A binder that settles on a face of β-strands has a mixed chemical problem to solve. At this site, on a YokE-like PH domain-containing protein from Bacillaceae, aromatic and aliphatic side chains lie among charged and polar ones. The binder has to cover the greasy groups while leaving the polar groups either a partner or access to water.

Target sequence: MEILANLPYIIITRSIENNIQFQREEEHEITLSSQQVCTSFDSFLLDEVLDISYRFFSKDMGFLYLHTTKGMHAYAVKTSPKPFIEKFKSIK

The starting design was a 123-residue nanobody (VHH): QLQLQESGPGLVKPSETLSLTCTVSGGSVTDYFAFHGWIRQPPGKGLEWIGHIGYGEGPYYNPSLENRVTISVDTSKNQFSLKLSSVTAADTAVYYCARSELDGGRGGTVDYRGQGTLVTVSS

The predicted pose of the binder on its target:
């Protein structure tokens, strides 16, 4: 399957060590092909994805939203998803 | 406690408009991390997503319904609404209002749902 675009997203885990709260980030990837949008845990047929939008709430962090026929899915991102979204829109 | 409460008529005549309102308490329809919307379950069938709307974004509608559906928000009353025009017997279902929030990165949401209200389309 040919990958047309990808976008890193993060999963945040929290832990407590010596009464100090730590936050750890795992990097994952959303990939786009001609047939689907895939993540580490889910896949969506391209026809199931109605649109992809994003909102940054600080300069370091934002959300990417998949608007699908089964509802909304959201992903934490640290880089601009604009190239990914533009590629998605070019193949619909 | 975040709560969602549907209100509206339980009986609608064919060809008319189904109209429901959802009142949000314990949260805001303008919360930037949340989307508000509607799902339904026709008798003996699975859940069907109707659509949703976000803070400053959308609405987004199921393509099977999009020509007949309008979702809107009344921020002064902290409510959102569904209008479904030109109804037929196929639109008889339990209708739920719903809110979806970011799940902290796994690509899912934390979902809240009202108790549901049966709407029957009948002469």
């Amino acid at each position: 399957m040919e990958i047309l675009a990808n976008l890193p997203y993060i999963i945040i885990t929290r832990s407590i060590e010596n009464n100090i709260q730590f936050q750890r980030e795992e990097e994952h990837e959303i990939t786009l092909s001609s047939q689907q949008v895939c993540t580490s845990f889910d896949s969506f047929l391209l026809d199931e994805v109605l649109d992809i939008s994003y909102r940054f709430f600080s300069k370091d962090m934002g959300f990417l939203y998949l608007h699908t026929t089964k509802g909304m899915h959201a992903y934490a991102v640290k880089t601009s998803p604009k190239p990914f979204i533009e590629k998605f829109k070019s193949i619909k | 406690q975040l709560q969602l409460q549907e209100s509206g008529p339980g009986l609608v005549k064919p060809s008319e408009t189904l109209s429901l309102t959802c009142t949000v308490s314990g949260g805001s329809v303008t919360d930037y991390f949340a989307f508000h919307g509607w799902i339904r379950q026709p008798p003996g069938k699975g859940l069907e997503w109707i659509g949703h709307i976000g803070y400053g974004e959308g609405p987004y509608y199921n393509p099977s319904l999009e020509n007949r559906v309008t979702i809107s928000v009344d921020t002064s009353k902290n409510q959102f609404s569904l209008k479904l025009s030109s109804v037929t017997a196929a639109d008889t279902a339990v209708y739920y209002c719903a809110r979806s929030e970011l799940d902290g990165g796994r690509g899912g949401t934390v979902d809240y749902r009202g108790q549901g209200t049966l709407v029957t389309v009948s002469s």

Every structure and binding outcome described here came from computation rather than experiment. Residues are numbered sequentially along each chain, not by an antibody scheme. All replacements were in the binder, and each candidate was built on, and compared with, the best design so far.

The first candidate, G56Y/Y60F, changed CDR2, where G56 grazed target R55 and Y60 rested against target D51 and H67. Incorporating the pair was predicted to reduce affinity. The candidate could not be placed reliably on the target, so its contacts were unknown, and the cost could have come from the added bulk, the missing hydroxyl or both.

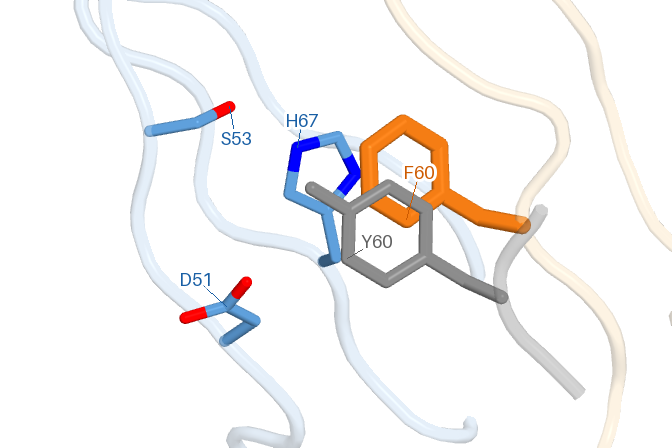
Y60F is shown beside target D51, S53 and H67, with the old side chain gray, the new one orange and target residues blue. These views use one predicted model apiece and draw its polar contacts as dashes; the description keeps to bonds found in a majority of the models.

E57S/Y60L altered the same loop. Binder E57 had hydrogen-bonded to target S53 and H67, next to the contact of Y60 with target D51 and H67. When placed in the starting design, the pair shifted predicted binding sharply for the worse. No dependable pose emerged. Both old residues met the same target histidine, so the replacements probably undermined one polar patch together.

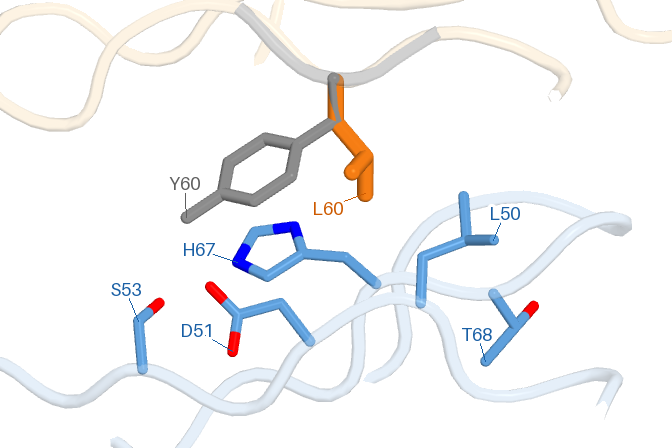
Y60L is shown with the variant laid onto the earlier design's pose, near target L50, D51 and H67.

E57G/S100A removed the glutamate that bonded to target S53 and H67 and trimmed a CDR3 serine that only brushed target M72. The computed effect on binding was strongly negative, and the binding geometry was uncertain. Glycine cannot supply side-chain hydrogen bonds, which offered a plausible explanation, although neither replacement was tested alone.

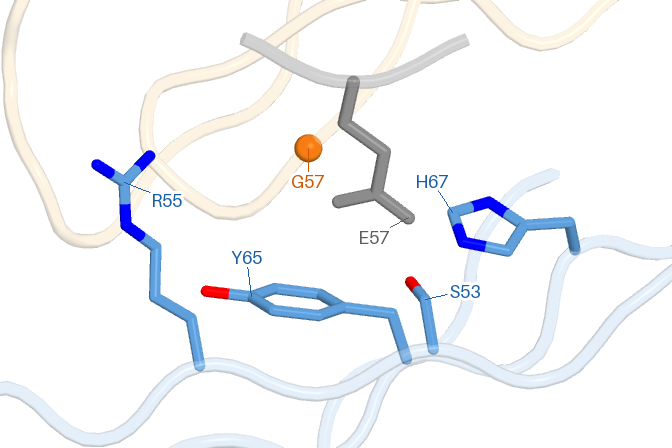
E57G is shown with target S53, R55, Y65 and H67.

Y32I/L102I involved two loops. In CDR1, Y32 lay against target F57 and made a backbone hydrogen bond to target R55; in CDR3, L102 touched target F63 and A74. Predicted affinity was classed as improved, and this became the best design so far. I32 kept the backbone bond and leaned on target R55, I102 added target Y65 to the leucine's contacts, and binder F33 now reached target F63. The β-branched side chains may have seated the loops better on the aromatic surface, but their contributions could not be separated.

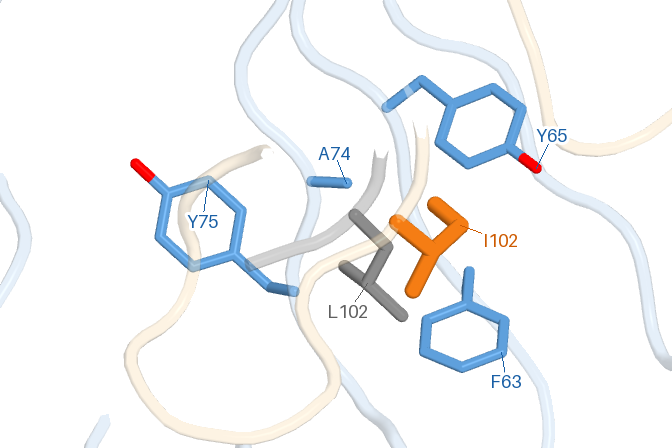
L102I is shown among target F63, Y65, A74 and Y75.

With both isoleucines carried forward, Y60L exchanged the ring lying against target D51 and H67 for a branched aliphatic group. The modelled effect on binding was severely detrimental, and no trustworthy pose was found. Leucine is neither flat nor polar, so it was probably a poor substitute beside an aspartate and a histidine.

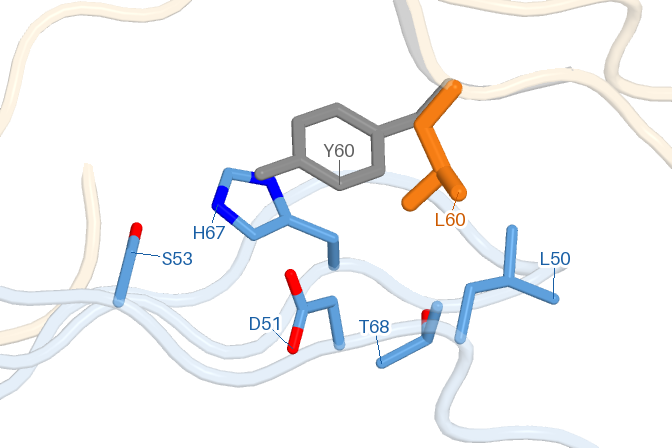
Y60L is shown near target D51, S53 and H67, with the variant laid onto the earlier design's pose.

G56L added a side chain where glycine had made only glancing contact with target R55. With this replacement made, binding was expected to be comparable, and the glycine stayed. L56 found no lasting partner on the target, suggesting that the position had room for a leucine but nothing for it to bury.

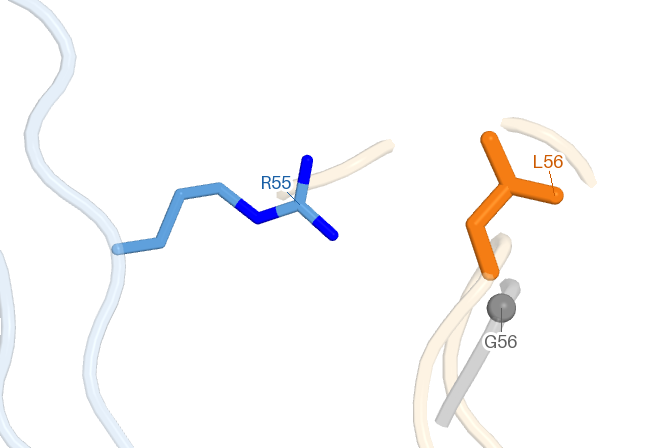
G56L is shown beside target R55.

I102R put a long, charged side chain in place of the isoleucine touching target F63, Y65 and A74. Incorporating it was predicted to leave affinity about the same, and it was not kept. Of those partners R102 retained only F63, and binder I32 lost its packing against target R55. Arginine can lay its methylenes or its flat guanidinium group on an aromatic ring, which may have compensated.

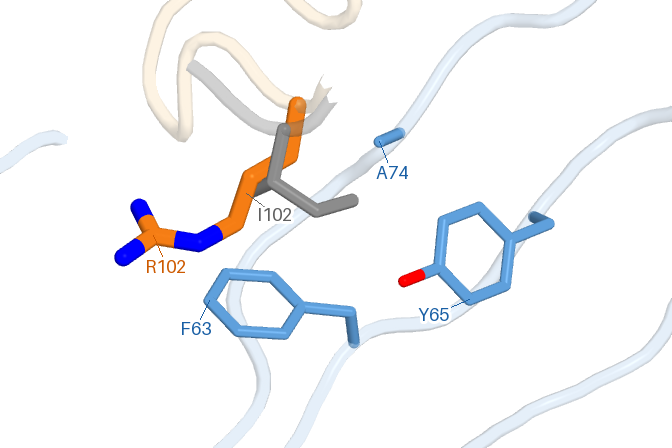
I102R is shown with target F63, Y65 and A74.

Y60F, on its own, removed just the hydroxyl from the ring contacting target D51 and H67. Placed in the best design so far, it caused a large unfavorable shift in computed binding. The pose became uncertain. The hydroxyl appeared to matter in this background, perhaps by suiting its polar surroundings, although Y60 had shown no steady hydrogen bond to the target.

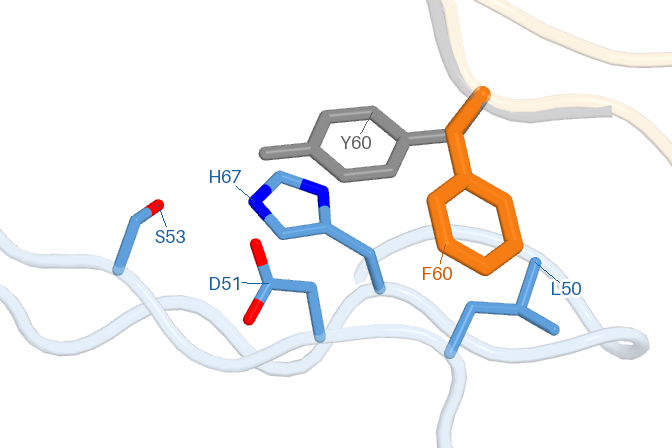
Y60F is shown with the variant laid onto the earlier design's pose, beside target L50, D51, S53 and H67.

G104F introduced a ring at a CDR3 glycine that had skimmed target I12, F63 and A76. The predicted effect on binding was positive, and the replacement was carried forward. F104 nestled against target F57 and F63, while binder R106 gained a backbone-to-backbone hydrogen bond with target I12. The ring probably covered exposed hydrophobic surface and helped position the loop against the target strand.

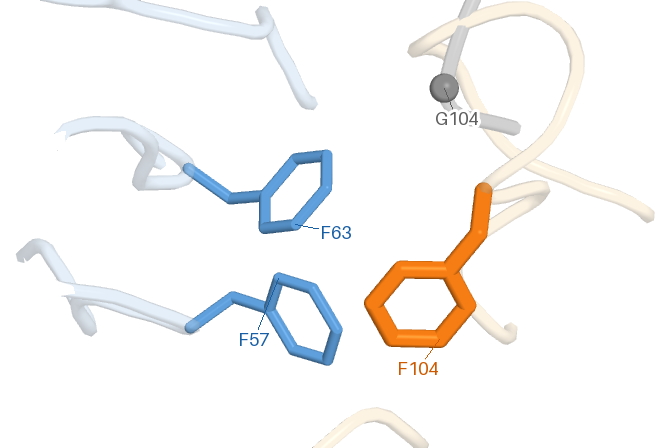
G104F is shown with target F57 and F63, with the old binder laid onto the new pose.

Y60N offered a small amide in place of the tyrosine that met target D51 and H67. Predicted affinity was classed as badly compromised, and the candidate had no reliable placement. Polarity alone seemed insufficient here, presumably because asparagine lacks the reach and broad face of an aromatic ring.

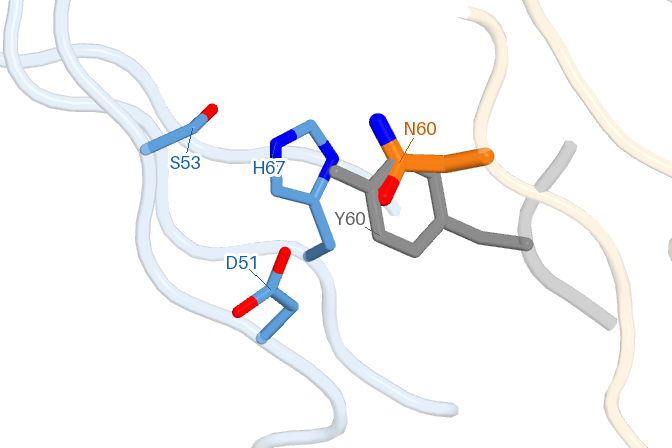
Y60N is shown next to target D51, S53 and H67.

Y55Q replaced a CDR2 tyrosine that, in the best design so far, only brushed target R55. The modelled effect on binding was neutral, so the tyrosine remained. Q55 formed a backbone hydrogen bond to that arginine. The tyrosine had done the same in the starting design, which suggested that this bond depended little on the side chain.

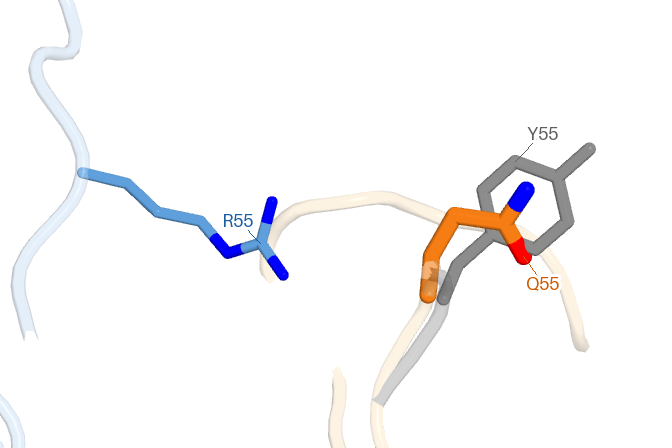
Y55Q is shown beside target R55.

Y60F/E101D took the hydroxyl off the ring against target D51 and H67 and shortened a CDR3 glutamate with no persistent target contact. With both replacements made, binding was expected to be comparable, and neither was adopted. F60 kept the tyrosine's contacts, D101 stayed unengaged, and binder E57 lost a salt bridge with target R55. The contacts did not explain the contrast with Y60F alone. Either D101 or the F104 now present may have made the hydroxyl dispensable.

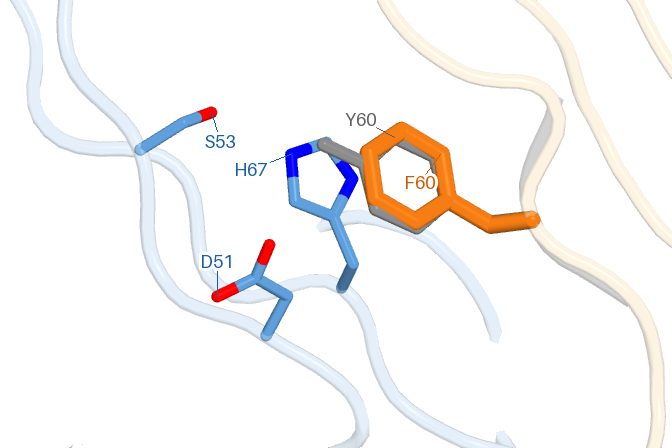
Y60F is shown among target D51, S53 and H67.

F33W enlarged a CDR1 ring that sat against target R55, F57 and F63. Incorporating it was predicted to boost affinity, and it joined the best design so far. W33 touched the same residues, while target R55 lost its backbone hydrogen bond from binder I32 and its salt bridge with binder E57. The broader indole may have covered the arginine and phenylalanines well enough to outweigh those losses.

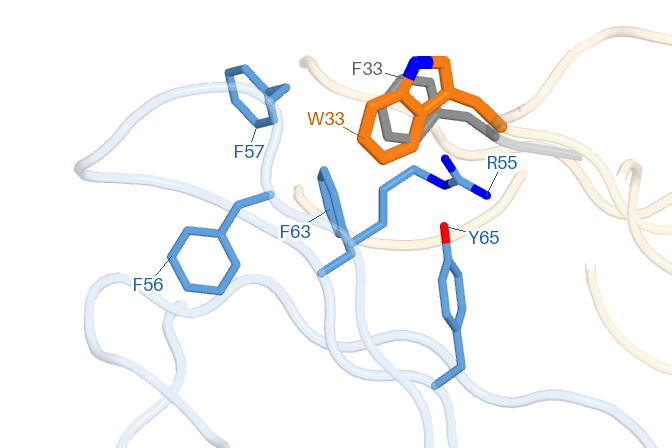
F33W is shown with target R55, F57, F63 and Y65.

H52V replaced a CDR2 histidine that hydrogen-bonded to target H67 and pressed against target G71 and M72. Placed in the best design so far, it shifted modelled binding very unfavorably. No convincing pose was obtained. Valine is shorter and has no side-chain donor or acceptor, so it probably could reproduce neither the bond nor the fit.

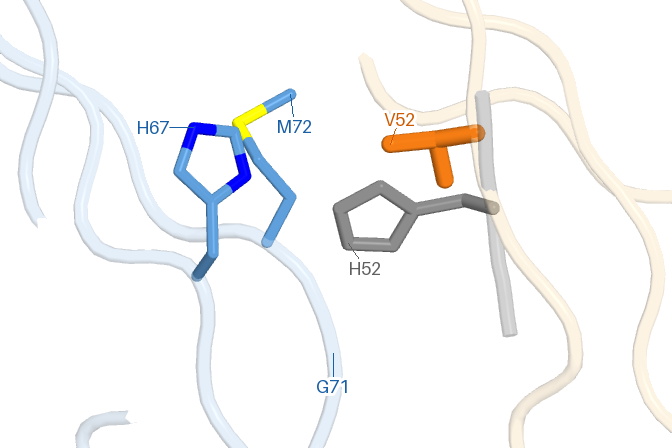
H52V is shown near target H67, G71 and M72.

F35L removed the CDR1 ring that spanned target Y65, H67 and M72. The computed effect on binding was negative. L35 held on to target Y65 and M72 but lost H67. Elsewhere, binder I32 regained its backbone bond to target R55, Y60 hydrogen-bonded to target D51, and T109 touched target M72. These gains apparently did not make up for the fit of the phenyl ring.

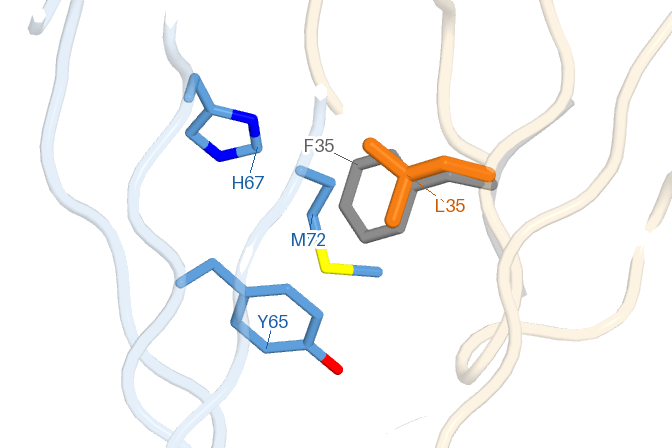
F35L is shown with target Y65, H67 and M72.

G107Y placed a large ring at a CDR3 glycine in faint contact with target I12, F63, A74, Y75 and A76. Predicted affinity was classed as essentially unaltered, and the glycine was retained. Y107 lay against target I10, I12, M61 and A76. The added contact may have been offset by the cost of rearranging the loop or stripping water from the hydroxyl.

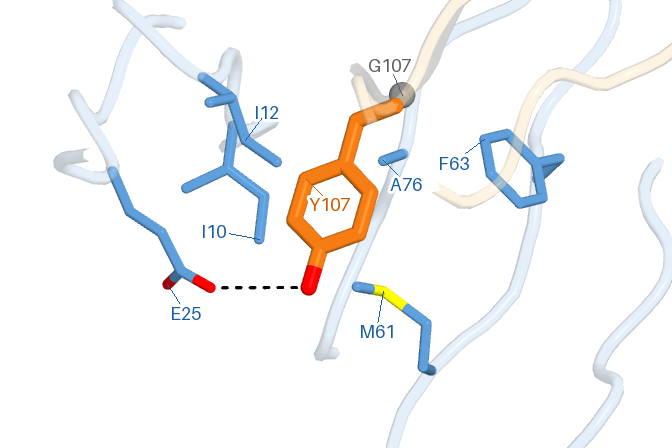
G107Y is shown among target I10, I12, M61 and A76.

F104V shrank the CDR3 side chain that rested on target F57 and F63. The predicted effect on binding was detrimental. V104 reached only target F57, and the backbone bond between binder R106 and target I12 disappeared. Valine was probably too short to bridge both rings and support the loop.

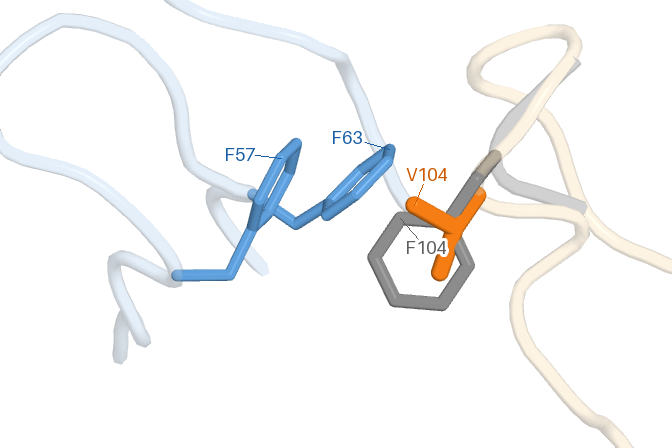
F104V is shown beside target F57 and F63.

F35Y/R106I added a hydroxyl to the ring contacting target Y65, H67 and M72, and replaced the arginine whose backbone paired with target I12. With these replacements made, binding was expected to be far poorer. Both new residues preserved those contacts, and binder T109 gained a hydrogen bond to the backbone of target A74. However, binder I32 and W33 came away from target R55, and W33 also left target F63. The hydroxyl may have displaced CDR1, though R106I could not be excluded as the cause.

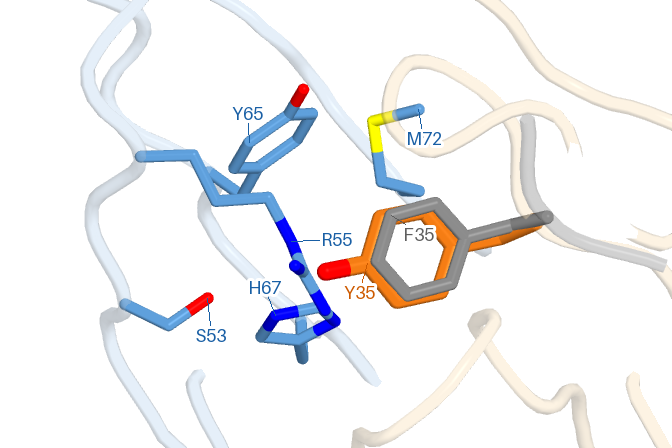
F35Y is shown with target S53, R55, Y65, H67 and M72.

F104L substituted leucine for the ring bridging target F57 and F63. Incorporating it was predicted to reduce affinity greatly. L104 touched only target F63, and binder R106 again lost its backbone bond to target I12. As with valine, an aliphatic group seemed unable to engage both rings, although the contacts did not explain why leucine fared so badly.

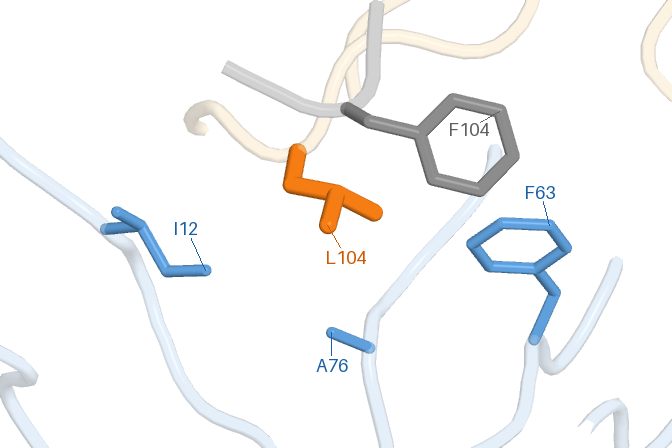
F104L is shown near target I12, F63 and A76, with the old binder laid onto the new pose.

The best design overall carried Y32I/F33W/L102I/G104F. Its interface was modelled with confidence, and its predicted binding was far better than that of the starting design.

Final sequence: QLQLQESGPGLVKPSETLSLTCTVSGGSVTDIWAFHGWIRQPPGKGLEWIGHIGYGEGPYYNPSLENRVTISVDTSKNQFSLKLSSVTAADTAVYYCARSEIDFGRGGTVDYRGQGTLVTVSS

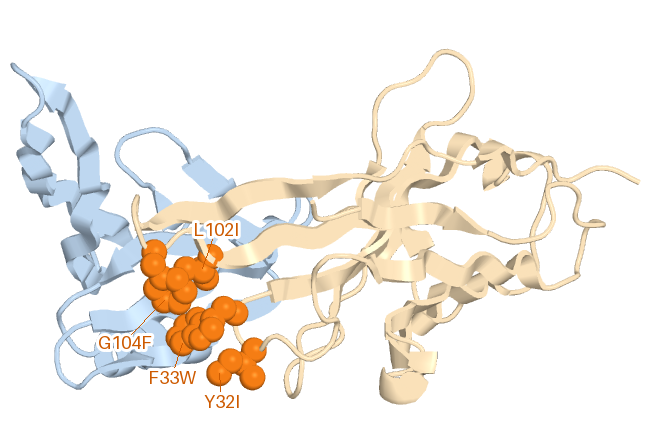
The whole final complex is shown with the target pale blue, the binder pale orange and the side chains that differ from the start as orange spheres.

The predictions favored broad aromatic cover over target F57 and F63, supplied by tryptophan at binder position 33 and phenylalanine at 104, the latter accompanied by backbone pairing of binder R106 with target I12. Isoleucines at 32 and 102 were favored as a pair, though 102 also accepted arginine. Around target H67, the preferred binder residues were phenylalanine at 35, a hydrogen-bonding histidine at 52, tyrosine at 60 and probably glutamate at 57, which was changed only in combinations. Framework W49 and P63 covered target L50, with W49 extending along the target loop from T69 to G71, but neither was varied.

The predictions argued against the aliphatic replacements tried at binder positions 35, 52, 60 and 104, against asparagine at 60, and against F35Y/R106I. Phenylalanine at 60 was tolerated in only one setting, and G56L, G107Y and Y55Q brought no clear benefit. On the whole, they favored a binder that kept its polar partners around the target's histidine and laid large, flat rings over the target's phenylalanines.